# Fitting a helical minibinder to a bacterial antitoxin

The site on this bacterial antitoxin poses a mixed chemical problem. Two helices and the loop between them present greasy side chains, charged groups and exposed backbone close together. A binder must cover the nonpolar surface without stranding the polar groups beside it.

Target sequence: MDAFTIRDLRERTGDLIRDAEQGKLSVITKHGQPVFVAVPFDEALLKEGVGVALAVKLFDDEVVSIGKAARIAGMPQGEFIDHLGALKIPVVRYGKEELQRELAAFE

The starting minibinder has 87 residues and meets the site with its second and third helices.

Starting sequence: DNYEKARIRFTEEIEELEDEVRYLKRIAEGEDLEIAKKFLRALKRLDREVNSPSTWTKALVKRLEKRVLKMRKLVQSFKMIVLAYNQ

Here is the predicted structure of the unmutated complex.
Amino acid sequence: MDAFTIRDLRERTGDLIRDAEQGKLSVITKHGQPVFVAVPFDEALLKEGVGVALAVKLFDDEVVSIGKAARIAGMPQGEFIDHLGALKIPVVRYGKEELQRELAAFE
Amino acid sequence: DNYEKARIRFTEEIEELEDEVRYLKRIAEGEDLEIAKKFLRALKRLDREVNSPSTWTKALVKRLEKRVLKMRKLVQSFKMIVLAYNQ
């Protein structure tokens, strides 16, 4: 997710549009503070609404935790995990060694 | 009882995860196959945790909910690993 200042909105509009066309979120800042987020107008937005689409993109970009993303999406965390799985978005980005270490806690 | 509904819910969630891992096991090879077997053992133990208590409390429900949720996250991560190599 890229950050754009208010000046960038005037001078780098092409970059912002290109990022949106690539499915990327952009945050617009004023004096270093977030003001709003530009969400790509894609099939996910139209099909699922802005809340779910935003939650998925914020989580996938590692901007929010899974718990916050589920709250933004308005669904229970387990349901949101299943939704991310259908989109092939990993909830935890573990390698095989980390998975096996985490499984040991269940033995 | 209030806790009987929680037990049924956890059992169903574990069964869903077991079905997913059994599918992944059928297509996994080498190290991934061994990891799938470890997942199935862990899920069987978690199922026993859900079905073993004679006394349920709100604290136990919360603890089991956290453990089931953690397992769901791990299964999803494993799924991504297995499916990435089999596409």

All structures and effects on binding here come from computation, not experiment. Every change is made in the binder, and each variant is built on and compared with the working design, the best so far.

## The third helix and the target's C-terminal end

The first variant is Lys70Arg, at a third-helix lysine that lies against the target's Phe106 and forms a salt bridge with its Glu102. Predicted binding is essentially unchanged, so lysine stays. Arginine keeps both interactions, suggesting that either long, positive side chain can serve.

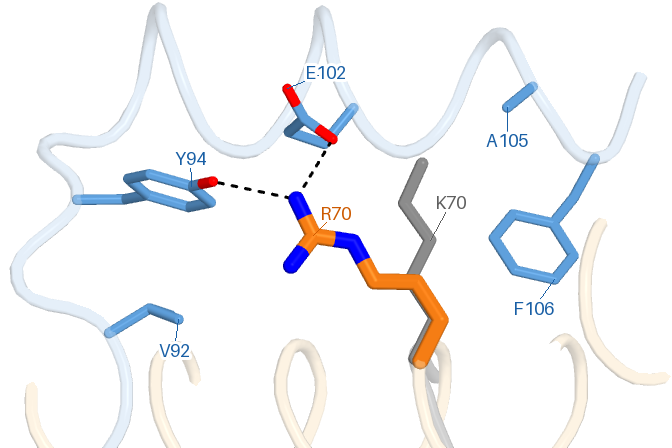
Lys70Arg near target Glu102 and Phe106, with the old side chain in gray, the new one in orange and target residues in blue. Only one of the repeated predictions is pictured each time, with dashes for its possible hydrogen bonds; some don't hold up in repeat predictions, and the text doesn't count them.

Lys73Met replaces a lysine resting on the target's Ile81, Val91 and Val92. The change is predicted to boost binding and enters the working design. Methionine touches Ile81 and Val91, while the binder's Tyr85 picks up target Lys88. The likely benefit is that methionine offers similar reach without holding a charge against nonpolar surface.

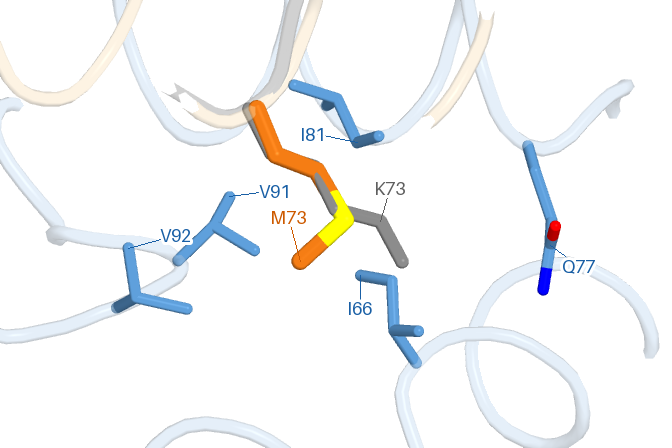
Lys73Met with target Ile81, Val91 and Val92.

Next come Arg67Lys and Ile81Ala. The arginine contacts target Phe106 and hydrogen-bonds to the backbone of target Ala105, and the binder's Ile81 leans on target Lys96. The pair is computed to be unfavorable and is dropped. Lysine keeps Phe106 but loses the hydrogen bond, and alanine makes no lasting contact. Either loss could be responsible.

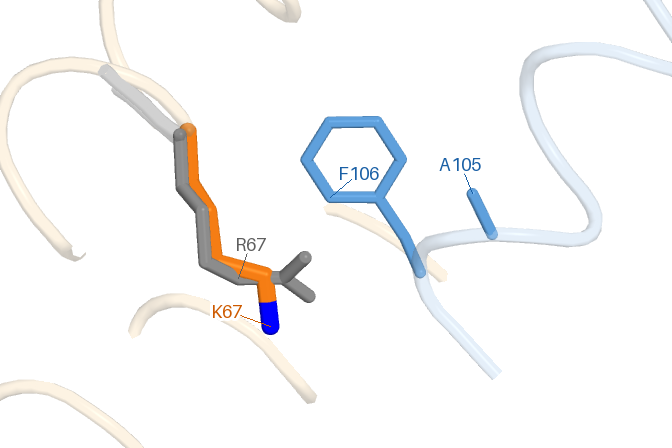
Arg67Lys with target Ala105 and Phe106.

## The face around target Leu99 and Leu103

Phe39Asp, Leu46Phe and Asn86Phe form one variant. In the second helix, Phe39 covers target Leu103 and Leu46 meets target Phe106; Asn86, near the binder's end, has no steady partner. The set is predicted to diminish binding sharply and is rejected. No reliable complex emerges, so new contacts cannot be read. A carboxylate facing leucine is a plausible liability, though the added rings could also interfere.

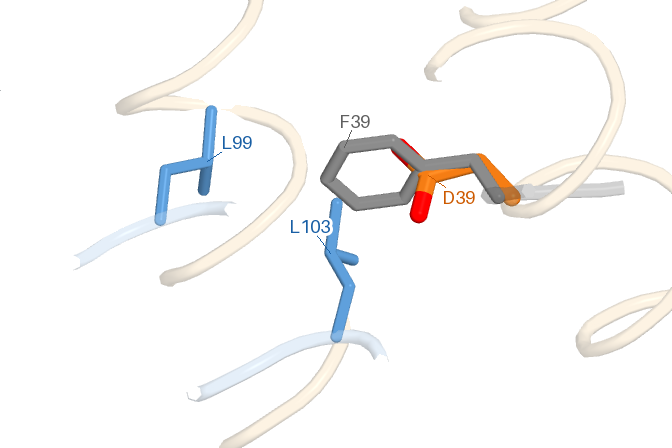
Phe39Asp with target Leu99 and Leu103.

Another variant combines Ile35Gln, Lys38Arg and Leu74Ile. Ile35 touches target Lys96 and Gln100, Lys38 hydrogen-bonds to that glutamine, and Leu74 sits among target Tyr94, Leu99 and Glu102. Predicted binding diminishes, and the working design stands. Gln35 only grazes the target, although Arg38 reaches target Leu103 and Glu107, and Ile74 adds target Leu103 and Phe106. Weaker packing at 35 or a branched shape at 74 may outweigh these additions.

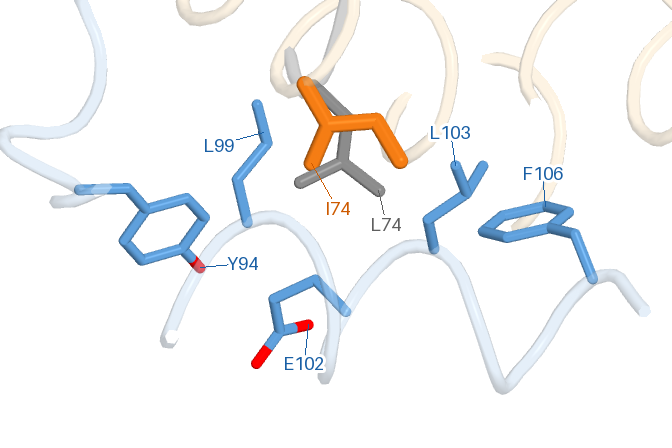
Leu74Ile among target Tyr94, Leu99, Glu102, Leu103 and Phe106.

## The target's loop and flanking helices

Ser77His enlarges a third-helix residue that only brushes target Val92, Tyr94 and Leu99. This is computed to be unfavorable, and serine is retained. Histidine packs against Val92 and Tyr94 and hydrogen-bonds to the backbone of both, but the binder's Arg67 and Tyr85 lose interactions. Fitting a ring here may shift the rest of the helix.

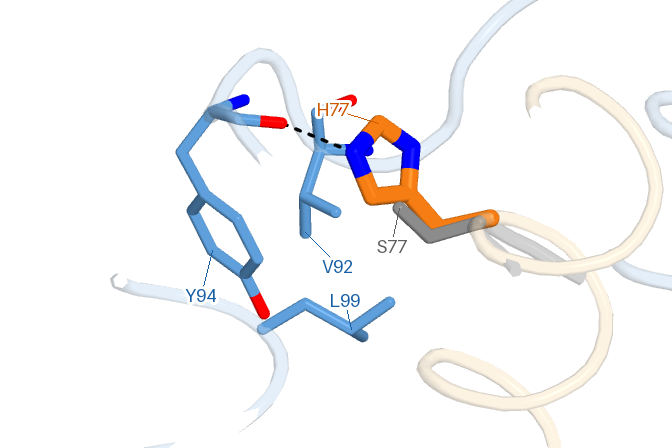
Ser77His with target Val92, Tyr94 and Leu99.

Phe39Leu, Arg72Phe and Leu74Val arrive together. Phe39 meets target Leu103, and Leu74 meets target Tyr94, Leu99 and Glu102. Arg72 lies over target Gly78 and Ile81 and pairs with target Asp82. The combination is computed to be strongly unfavorable and is discarded. The binder has no dependable placement, so one can only suspect the removal of a salt bridge along with the shrinking of two nonpolar side chains.

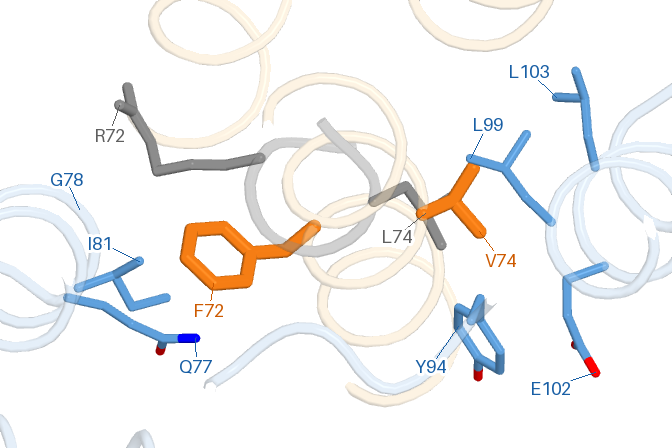
Leu74Val and Arg72Phe with target Gly78, Ile81, Tyr94, Leu99 and Glu102.

Arg72Lys changes that same partner of target Asp82, while Gln76Asn shortens a residue lying on target Ile81 and Gly85. Together they are predicted to boost binding, and both are carried forward. Lysine preserves the salt bridge. Asparagine hydrogen-bonds to the backbone of target Ile89 and Val91 and contacts Pro90 and Val91 in that loop.

The binder's Lys79 also gains a hydrogen bond to the backbone of target Gly85, and Leu83 replaces Tyr85 against target Lys88, though the binder's Glu16 now sits near the like-charged target Asp82. A shorter amide may seat the helix better along the loop, but neither change is tested alone.

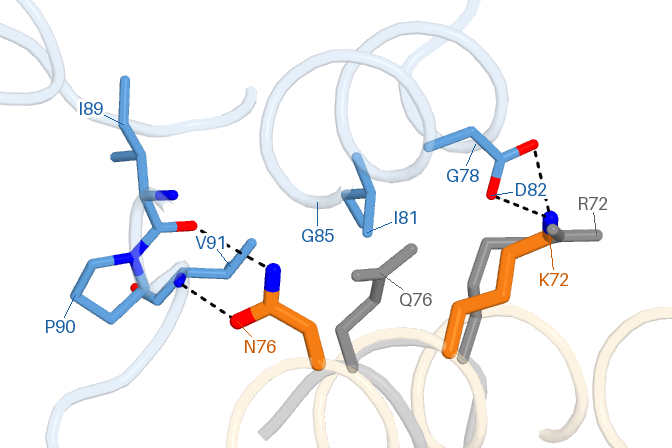
Gln76Asn and Arg72Lys with target Asp82, Ile89, Pro90 and Val91.

Ile35Trp, Arg45Lys and Arg67Val alter residues touching, respectively, the target's Lys96 and Gln100, its Glu107, and its Phe106. The computed effect is neutral, and none is adopted. Tryptophan spreads over target Leu99, Gln100 and Leu103, lysine bonds to the Glu107 backbone, and valine still meets Phe106. The binder's Ala42, Leu46 and Met71 lose contacts, so gains and losses may cancel.

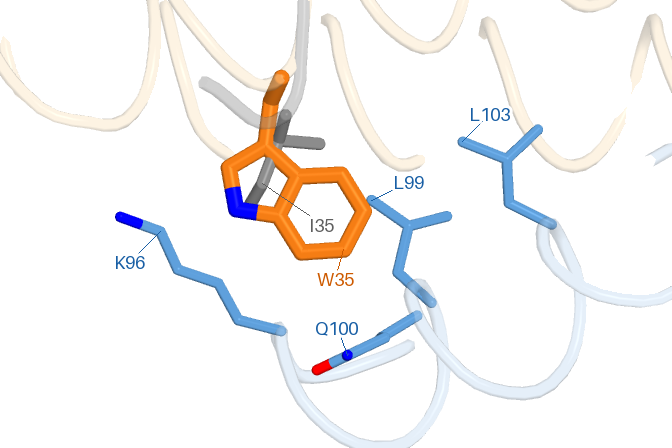
Ile35Trp with target Lys96, Leu99, Gln100 and Leu103.

In the third helix, Phe78Ile replaces a ring on target Leu99, and Met80Val shortens a side chain spanning target Lys88, Ile89 and Pro90. The variant is predicted to diminish binding and is set aside. Isoleucine keeps Leu99, but valine misses Ile89, and the binder's Lys79 loses its hydrogen bond. Both newcomers branch at the beta carbon, which suits helices less well and may add to the cost of shorter reach.

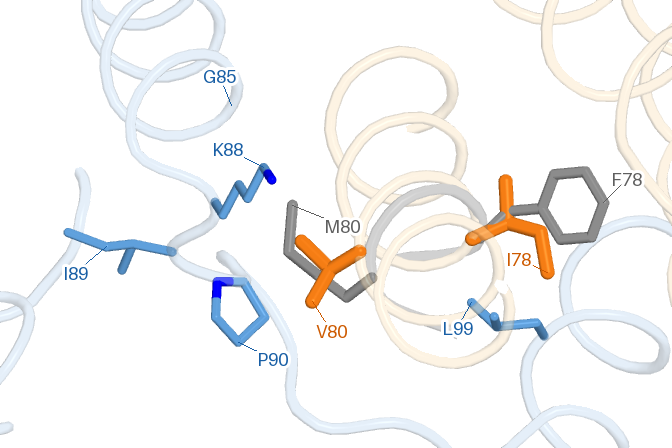
Met80Val and Phe78Ile with target Lys88, Ile89, Pro90 and Leu99.

The next variant carries Arg67His, Ser77Gln and Lys79Leu. Arg67 rests on target Phe106, while Ser77 and Lys79 hydrogen-bond to the backbone of target Val92 and Gly85, respectively. The result is computed to be unfavorable, leaving the working design intact. His67 and Leu79 scarcely reach their partners, whereas Gln77 contacts target Val92, Arg93, Tyr94 and Leu99. Crowding at 77 would echo the histidine variant, but the lost Gly85 bond could matter too.

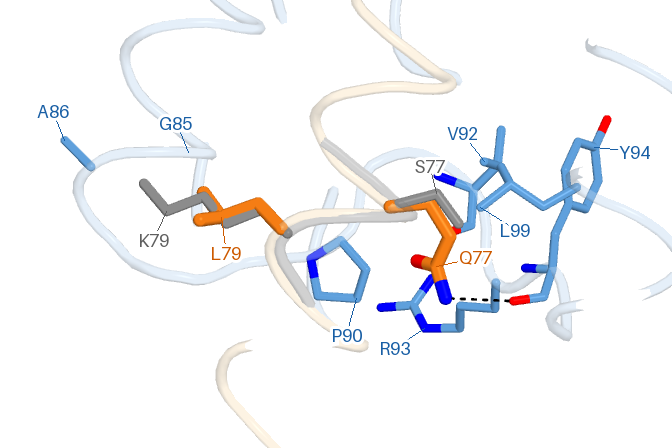
Ser77Gln and Lys79Leu with target Gly85, Val92, Arg93, Tyr94 and Leu99.

Leu33Arg changes a second-helix residue without a steady target contact. It comes with Asn76Tyr and Ser77Arg, at residues bonded to the target backbone at Ile89, Val91 and Val92. A large drop in binding is predicted, and the set is abandoned. With no credible complex to inspect, the cause is uncertain, but two bulky side chains could well push the helix off the loop.

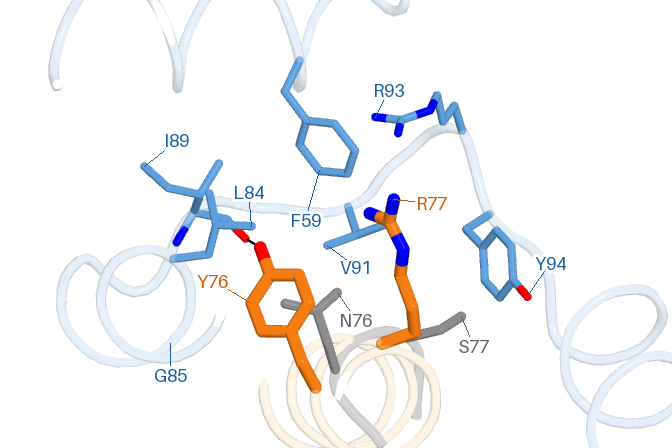
Asn76Tyr and Ser77Arg with target Ile89, Val91, Arg93 and Tyr94.

## The rim and the center of the interface

Leu83Glu puts an acid where leucine lies against target Lys88. Predicted binding holds level, and leucine remains. Glutamate makes only glancing contact and forms no salt bridge, a reminder that nearby opposite charges need not pair.

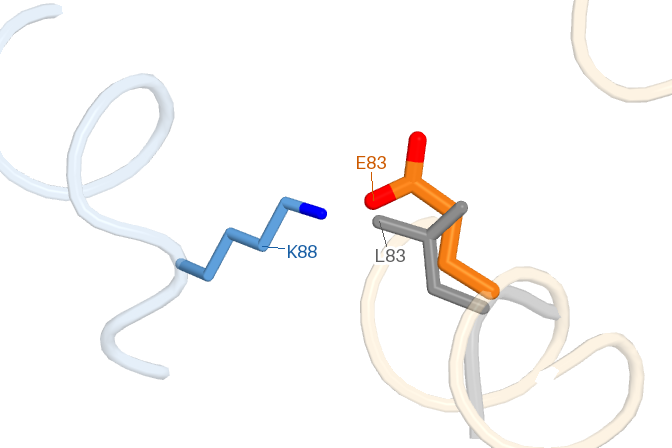
Leu83Glu with target Lys88.

Leu46Met and Leu69Val act at opposite sides of the site, the first leucine touching target Phe106 and the second target Gln77 and Ile81. The pair is computed to make little difference and is not kept. Methionine retains Phe106, and valine keeps only Gln77, suggesting that the contact from 69 to target Ile81 is dispensable.

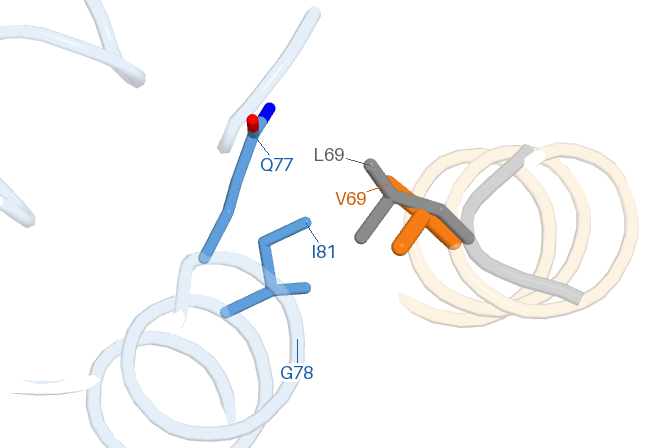
Leu69Val with target Gln77, Gly78 and Ile81.

Glu31Asp shortens a second-helix acid paired with target Lys96, and Arg67Phe places a ring where arginine meets target Phe106. Binding is predicted to stay much the same, so neither is taken up. Aspartate loses the salt bridge, while phenylalanine maintains contact with Phe106. These edge positions appear forgiving, unless the effects offset each other.

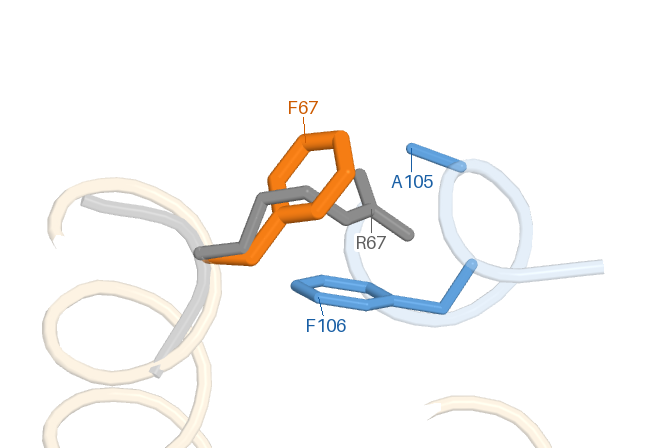
Arg67Phe with target Ala105 and Phe106.

Met73Ile and Leu74Met probe the center. Met73 now touches target Val91, and Leu74 contacts target Tyr94, Leu99, Glu102, Leu103 and Phe106. The computed result is a tie, and the working design stays. Ile73 adds target Ile81 and Val92, and Met74 keeps all of leucine's partners. Nonpolar character seems to matter more than exact identity in this pair.

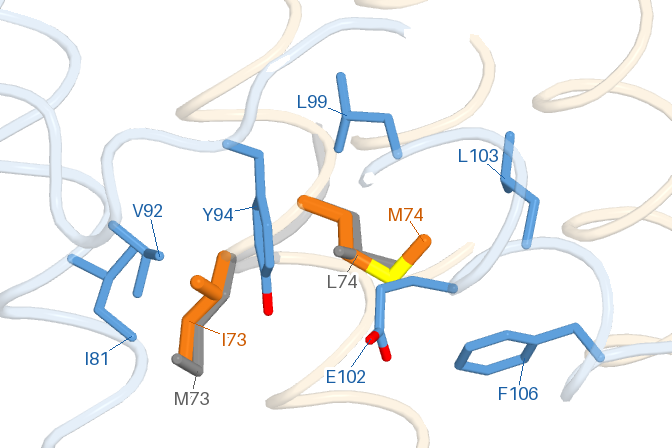
Leu74Met and Met73Ile with target Ile81, Val92, Tyr94, Leu99 and Phe106.

Leu69Phe enlarges the residue lying on target Gln77 and Ile81. It is predicted to diminish binding and is rejected. The ring keeps both partners and adds target Gly78, so the contacts do not explain the loss. Since valine appears tolerated, bulk may be the difficulty.

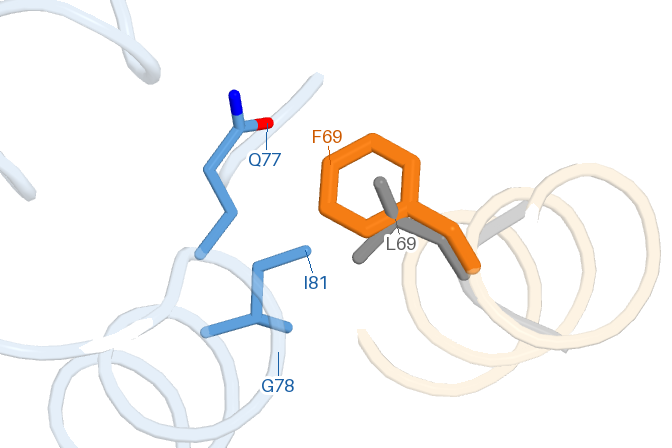
Leu69Phe with target Gln77, Gly78 and Ile81.

Phe39Val, Ser77Ala and Tyr85Asp are tried together. Phe39 covers target Leu99 and Leu103, Ser77 bonds to the backbone of target Val92, and Tyr85 has no stable contact. The trio is computed to be favorable and joins the working design. Valine keeps Leu103, alanine rests on target Tyr94, and aspartate forms a salt bridge with target Lys96. The new charge pair and a compact, helix-favoring alanine are both plausible contributors, but their shares cannot be separated.

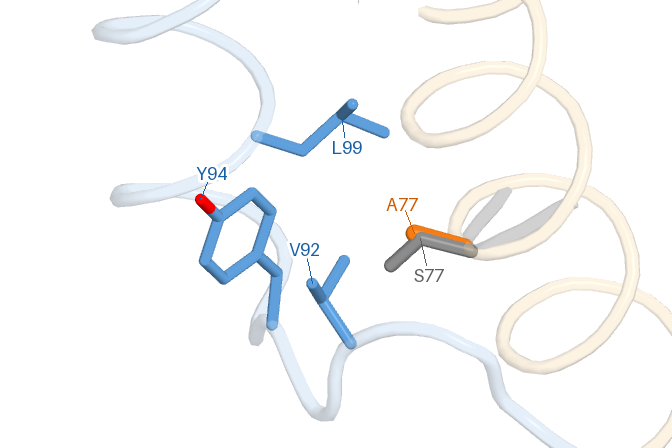
Ser77Ala with target Val92, Tyr94 and Leu99.

Val39Phe restores the ring where valine touches target Leu103. It accompanies Phe78Leu, at a contact with target Leu99, and Lys79Gln, at the hydrogen bond to target Gly85. No clear shift in binding is predicted, and the changes are left out. Phe39 regains Leu99, while Leu78 and Gln79 preserve their predecessors' interactions. This hints that valine at 39 is not essential to the preceding gain.

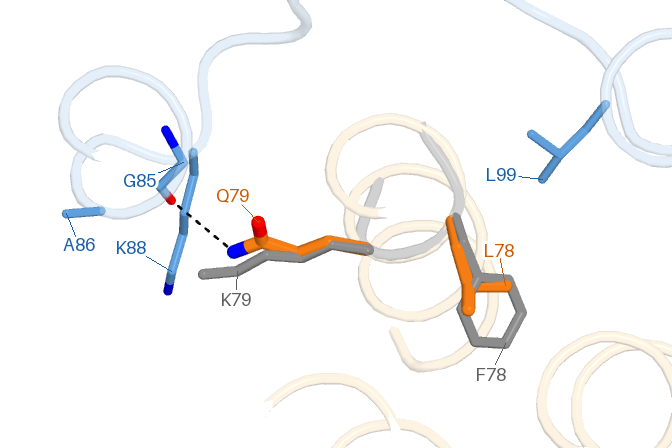
Lys79Gln and Phe78Leu with target Gly85 and Leu99.

## What the site asks of a binder

The best design overall carries Phe39Val, Arg72Lys, Lys73Met, Gln76Asn, Ser77Ala and Tyr85Asp. It is predicted to bind far better than the starting design, with a confidently modeled interface.

Final sequence: DNYEKARIRFTEEIEELEDEVRYLKRIAEGEDLEIAKKVLRALKRLDREVNSPSTWTKALVKRLEKRVLKMKMLVNAFKMIVLADNQ

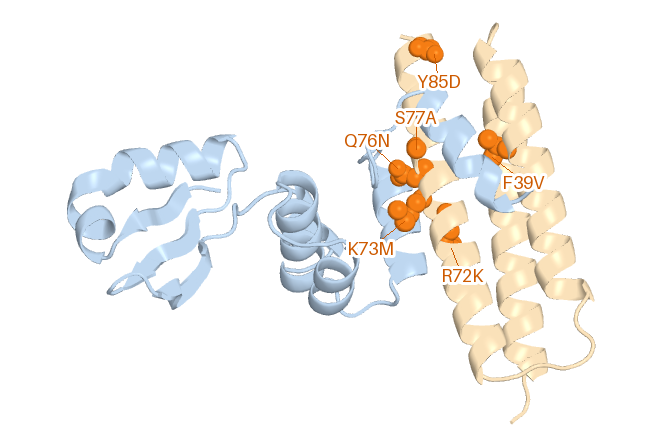
The whole final complex, with the target in pale blue, the binder in pale orange and side chains that differ from the start as orange spheres.

The predictions favor a nonpolar center on the binder: methionine or isoleucine at 73 against target Val91, leucine or methionine at 74, and phenylalanine or leucine at 78 against target Leu99. Valine or phenylalanine at 39 covers target Leu103. Along the target's loop, they favor asparagine at 76 for backbone hydrogen bonds, a small residue at 77, a hydrogen-bond donor at 79 and methionine's reach at 80.

Around this center, the favored design places positive residues at 70 and 72 against target Glu102 and Asp82, and acids at 31, 32 and 85 around target Lys96. Positions 67 and 83 appear more permissive.

The clearest things to avoid are a charged lysine at 73 and rings at 69 or 77. Long side chains at 77, a bulky residue at 76, an acid at 39, loss of the charge at 72 and beta-branching at 74 or 80 are also suspect, though each appears only alongside other changes. Extra contacts alone are a poor guide to predicted binding at this site.